The target was the putative Se/S carrier protein-like domain-containing protein from Bacillota.

Target sequence: MLYYIFFKDTKNGQELYQLMKQNGIKCTIAPTPKTEDHCCGISILFYNIEDKALIEKLILENGIEILKFYEKEKDINPNRMRFC

Starting antibody Fv, with the heavy and light chains each numbered sequentially: VH: EVQLVQSGAEVKKPGESLKISCKGSGYTFTDYYIGWVRQMPGKGLEWMGIIDPQDSVARYSPSFQGQVTISADKSISTAYLQWSSLKASDTAMYYCARFELGKARFDFWGQGTLVTVSS VL: DIQMTQSPSSLSASVGDRVTITCRASQSIGRALNWYQQKPGKAPKLLIYAASKLQSGVPSRFSGSGSGTDFTLTISSLQPEDFATYYCQQLFDLPFTFGQGTKVEVK

Predicted starting complex, target first:
């Protein structure tokens, strides 16, 4: 499973990313998956569902505005996935 | 129109099990958490716990940890609150509410489910 | 757990009065505070979130202020439909504790 955090704006995304890295959470900046008609914005990809509790805590304590958490099954055949 | 519709009132005896429901409509169910709140007769509001229907991961108030189970079935836009063995002290009104993590708010509430547990 | 203490527990007021309800947190919660109105037999209704932001559809006579540990809900001119019980809730950290409530009664 791949775990995403969606943002409406870059500032909230960058701020949360810094907090997650500071707390030792394995994560990366990622393009938003083509699942909804969202405006441009960054997403954060994280890998361990066990980290979600700490991420939620960071969001609440720091007033980070997010759109949602999203999970997606890992695509093992990337040639079937059309890139944006 | 956003709605949370809860299952009907329950009259139970101590030791019986119970599962009450909260069905969301008018929005994308998996975009929001569902929280549960208890209100004992004549008393204030108590936060019980919360679930993200996207991954079915629940968090509990320490007072309710191990006392209830919170679950969700996203295929039917429904969250649940469940007891394996009711006590008379579980007599209360139970509310579900939709939680928007990004704004830290419970913006829509169900109508409540009255649970009465008595011999 | 973060304890939320409301004051007063109850008050009597007349239509047209300015009503002030306070809520104190046992530790700093920044601005992570919601206010709710509840009428007998009804679900709570969100009034204010993030300490001072007015929820959609809520009359402008309701306002919230404060940060850190001390917060205030104000009703600038009490209306007949405002007689109810009011709760604060912190959203800073789990568990999301409520204040004990403030009942606003007709004088």

All structures and binding effects described here were computed rather than measured.

## Mutant 1: heavy R59H

Modeling suggested that heavy R59H, in CDR-H2, lowered affinity for the target. The arginine had rested against target A53 and formed a salt bridge with target E56, whereas histidine hardly reached either. Being shorter and mostly uncharged, it was probably a poor partner for the glutamate.

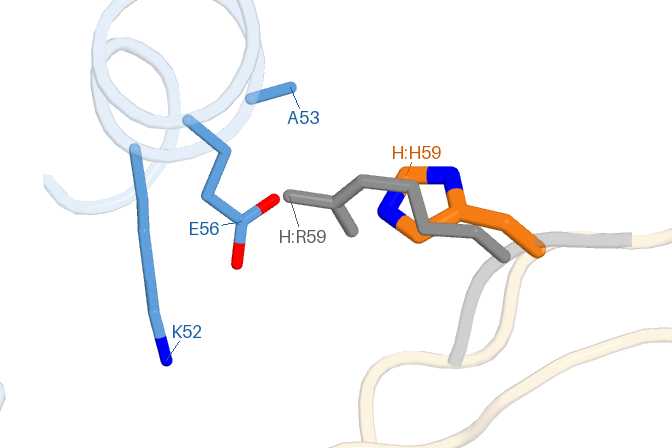
Heavy R59H near target K52, A53 and E56, with the old side chain in gray, the new one in orange and target residues in blue. The close-ups each come from a single predicted structure, whose polar contacts are dashed; the text counts only contacts that most of the models share.

## Mutant 2: heavy R59K

The heavy R59K mutant was predicted to bind less well than the starting design. Lysine kept the salt bridge to target E56 but lost the packing against target A53, and heavy L101 lost contact with target I66. Positive charge alone therefore seemed insufficient here.

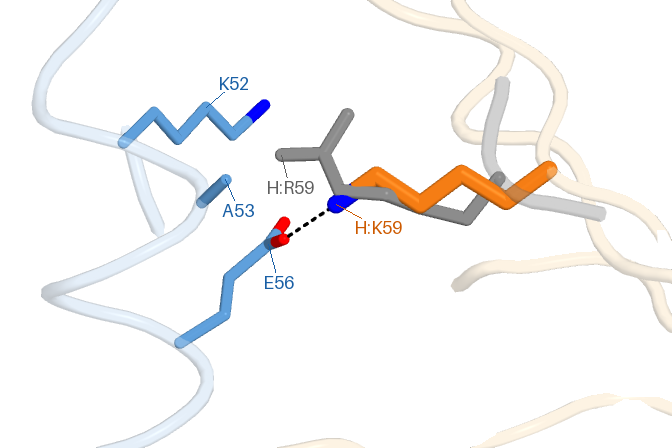
Heavy R59K beside target K52, A53 and E56.

## Mutant 3: light F96H

Applied to the starting design, light F96H in CDR-L3 was computed to be neutral for binding and was not kept. Phenylalanine had lain against target L60, which histidine only grazed. Loosening this hydrophobic contact apparently cost little.

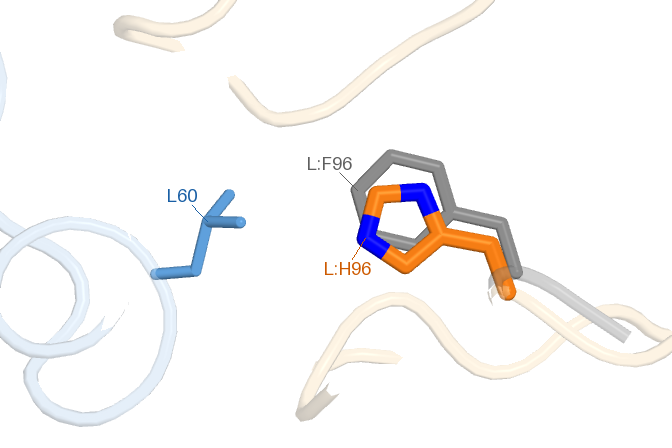
Light F96H near target L60.

## Mutant 4: heavy F99W

Predicted affinity for heavy F99W, in CDR-H3, went down. Tryptophan packed against target L60, which phenylalanine had only brushed. The added contact did not explain the loss, although the larger ring may have been difficult to accommodate.

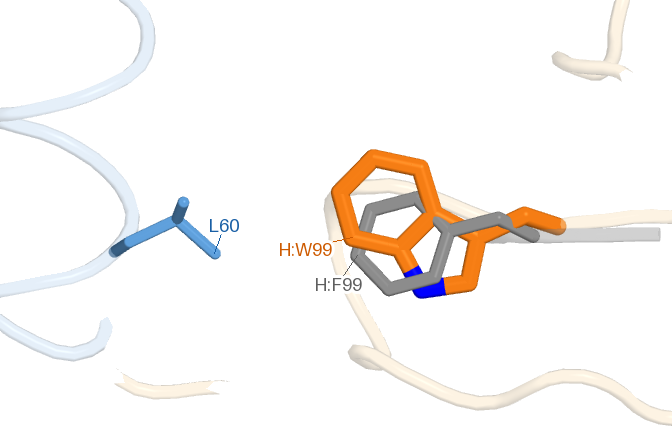
Heavy F99W beside target L60.

## Mutant 5: light G30R

Light G30R, in CDR-L1, was a predicted gain for binding and was carried forward. Glycine had made no lasting contact with the target, whereas arginine formed a hydrogen bond to the backbone of target E61, near the end of a helix. A long, positively charged donor plausibly suited the carbonyl there.

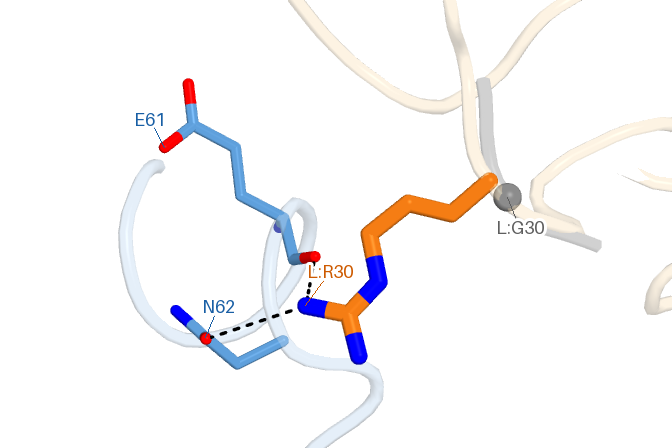
Light G30R with target E61 and N62.

## Mutant 6: heavy D31M

Modeling suggested that with heavy D31M, in CDR-H1, the best design so far lost affinity. Aspartate had formed a salt bridge with target K68. Methionine lay against the same lysine, but nonpolar contact apparently could not replace the charge pairing.

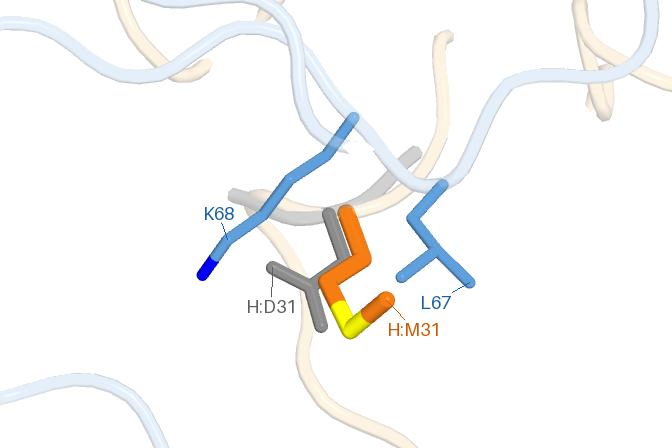
Heavy D31M near target L67 and K68.

## Mutant 7: light R31S

Light R31S, in CDR-L1, was predicted to leave the antibody better able to bind, and it joined light G30R in the best design so far. Neither arginine nor serine contacted the target consistently, so the contacts did not explain the gain. Reduced repulsion with neighboring light R30 was one possibility.

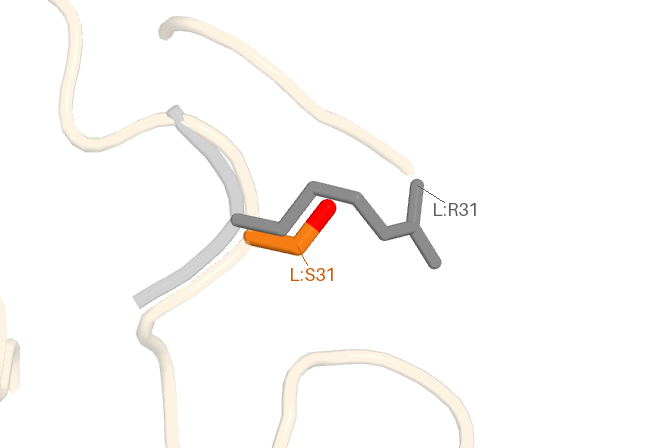
Light R31S, with no target residue close enough to be drawn.

## Mutant 8: heavy D31V

Applied to the best design so far, heavy D31V was predicted to disfavor binding. Valine exchanged the salt bridge to target K68 for simple packing, and heavy D52 came close to the like-charged target E56. Together with the methionine result, this suggested that the negative charge at heavy position 31 mattered.

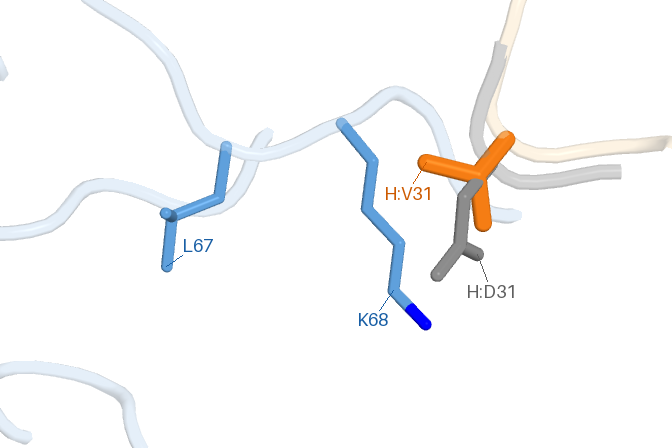
Heavy D31V beside target L67 and K68.

## Mutant 9: light F92Y

Predicted affinity for light F92Y, in CDR-L3, stayed about the same, and phenylalanine was retained. Both rings rested against target E61, so the added hydroxyl appeared to contribute little.

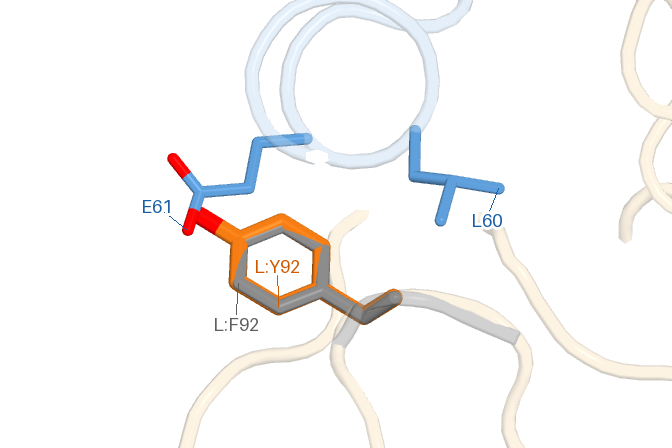
Light F92Y with target L60 and E61.

## Mutant 10: light R30H

Light R30H was a large predicted loss for binding. Histidine only skimmed target E61 and lost the hydrogen bond to its backbone, probably for lack of reach. Heavy Q54 gained contact with target Y70 and heavy K103 formed a salt bridge with target E65, but these did not compensate.

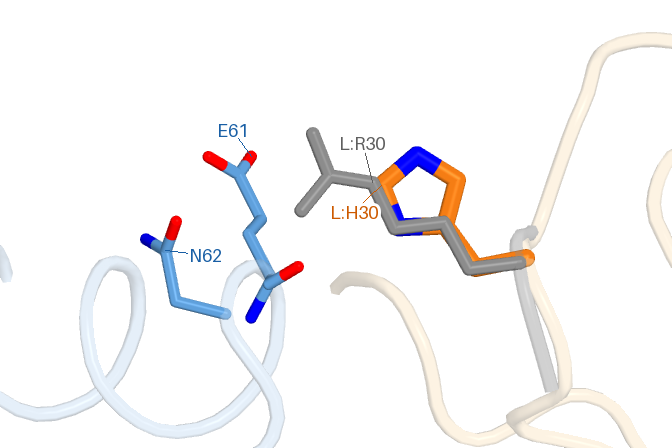
Light R30H near target E61 and N62.

## Mutant 11: light F96Y

Modeling suggested that light F96Y reduced affinity relative to the best design so far. Tyrosine packed against target L60 as phenylalanine had, leaving the decline unexplained by contacts. Since the smaller, polar histidine had been tolerated, the site may have lacked room for the hydroxyl.

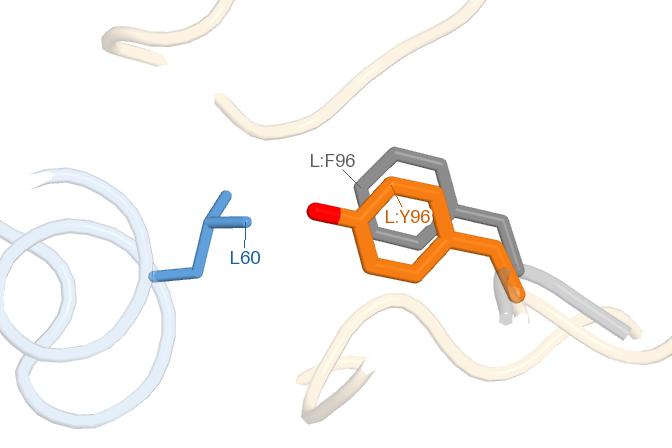
Light F96Y beside target L60.

## Mutant 12: heavy D52N

Heavy D52N, in CDR-H2, was predicted to leave the antibody about as able to bind as before and was not adopted. The salt bridge to target K52 gave way to a marginal contact, and heavy R59 lost its packing against target A53. Heavy Q54 may have offset these losses, since it gained hydrogen bonds to target K52 and the backbone of target F69 and also packed against the latter residue.

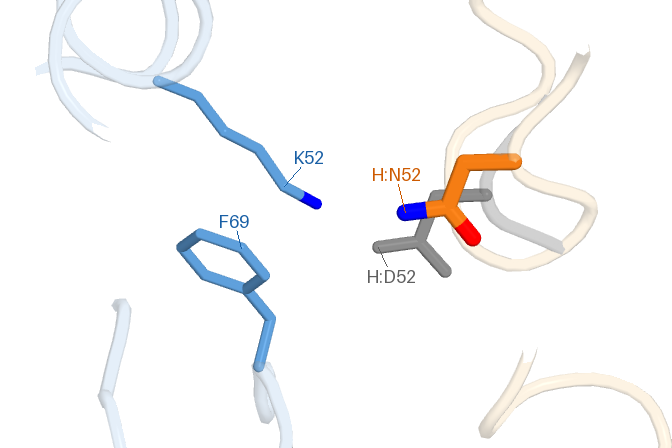
Heavy D52N with target K52 and F69.

## Mutant 13: light D93Y

Introduced into the best design so far, light D93Y in CDR-L3 strongly disfavored predicted binding. Aspartate had formed a salt bridge with target K57 while sitting near the like-charged target E61. Tyrosine lost the bridge and scarcely met the glutamate, suggesting that the attraction had far outweighed any repulsion.

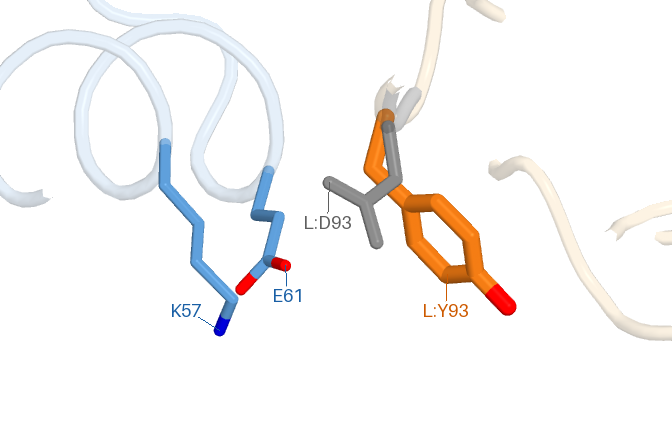
Light D93Y near target K57 and E61.

## Mutant 14: light R30K

Predicted affinity for light R30K was essentially unchanged, and arginine stayed in place. Lysine preserved the hydrogen bond to the backbone of target E61. Given the results with glycine and histidine, this position seemed to need a long, positively charged donor.

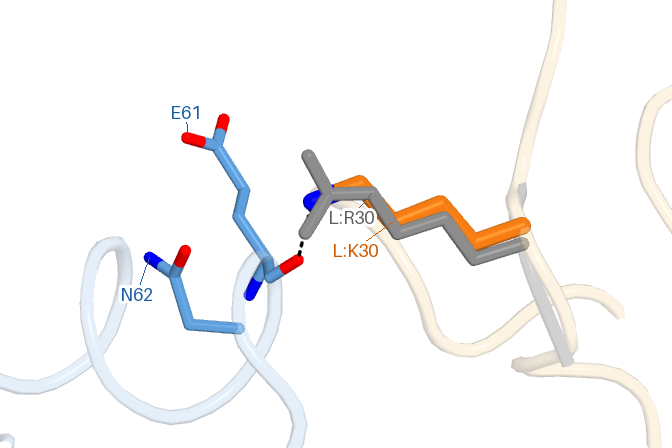
Light R30K beside target E61 and N62.

## Mutant 15: heavy Q54L

Heavy Q54L, in CDR-H2, was a computed gain for binding and was carried forward. Glutamine had packed only against target E71, whereas leucine lay along target strand residues F69, Y70 and E71. A nonpolar side chain probably suited this partly aromatic surface better.

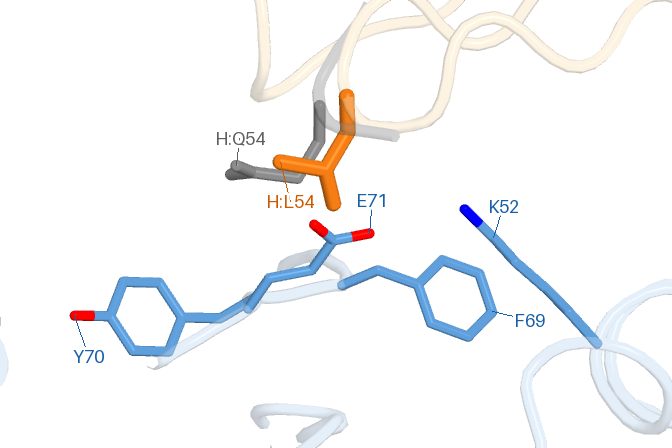
Heavy Q54L with target K52, F69, Y70 and E71.

## Mutant 16: heavy R59Y

Modeling suggested that with heavy R59Y, the best design so far lost affinity. Tyrosine lay against target E56 and hydrogen-bonded to it, but gave up the salt bridge and the contact with target A53. Heavy L54 also lost contact with target Y70. Of the residues tried here, only arginine combined charge pairing with packing against target A53, which may explain its advantage.

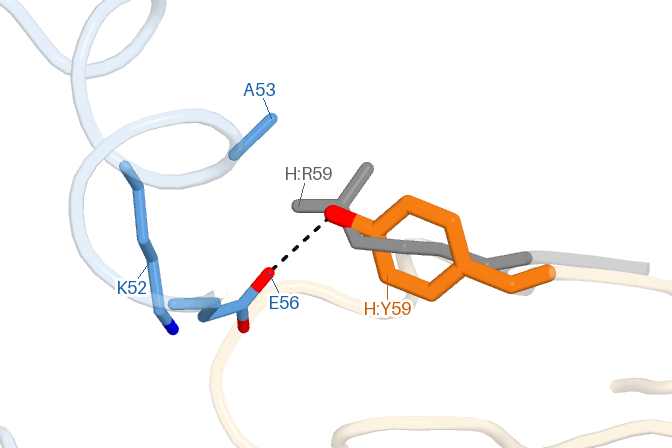
Heavy R59Y near target K52, A53 and E56.

## The final design and the target's preferences

The best design overall carried light G30R + light R31S + heavy Q54L. It was predicted to bind far better than the starting design, and its interface was modeled with confidence.

Final sequence: VH: EVQLVQSGAEVKKPGESLKISCKGSGYTFTDYYIGWVRQMPGKGLEWMGIIDPLDSVARYSPSFQGQVTISADKSISTAYLQWSSLKASDTAMYYCARFELGKARFDFWGQGTLVTVSS VL: DIQMTQSPSSLSASVGDRVTITCRASQSIRSALNWYQQKPGKAPKLLIYAASKLQSGVPSRFSGSGSGTDFTLTISSLQPEDFATYYCQQLFDLPFTFGQGTKVEVK

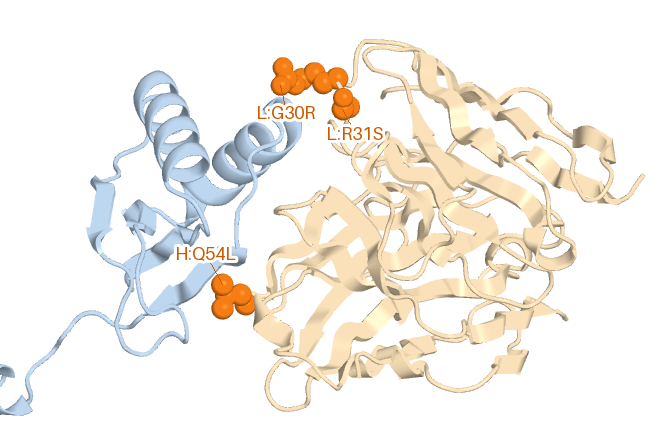
The final complex, with the target in pale blue, the binder in pale orange and the side chains that differ from the start as orange spheres.

The predictions favored a binder that matched the target's charges around a hydrophobic patch. The preferred partners were aspartate at heavy 31 for target K68, arginine at heavy 59 for target E56, and aspartate at light 93 for target K57. Light 30 called for arginine or lysine to reach the backbone of target E61, heavy 54 for leucine against the target strand, and light 31 for serine over arginine.

Heavy L101 covered the patch formed by target I59, L60, I66 and F69, while heavy Y33 hydrogen-bonded to target E56, heavy D55 paired with target K52, and light K53 paired with target E65. These positions were not varied, so their preferences remained untested. Asparagine at heavy 52, tyrosine at light 92 and histidine at light 96 were tolerated without benefit.

The predictions argued against histidine at light 30, larger rings at heavy 99 or light 96 beside target L60, and trading the salt bridges at heavy 31, heavy 59 or light 93 for uncharged contacts.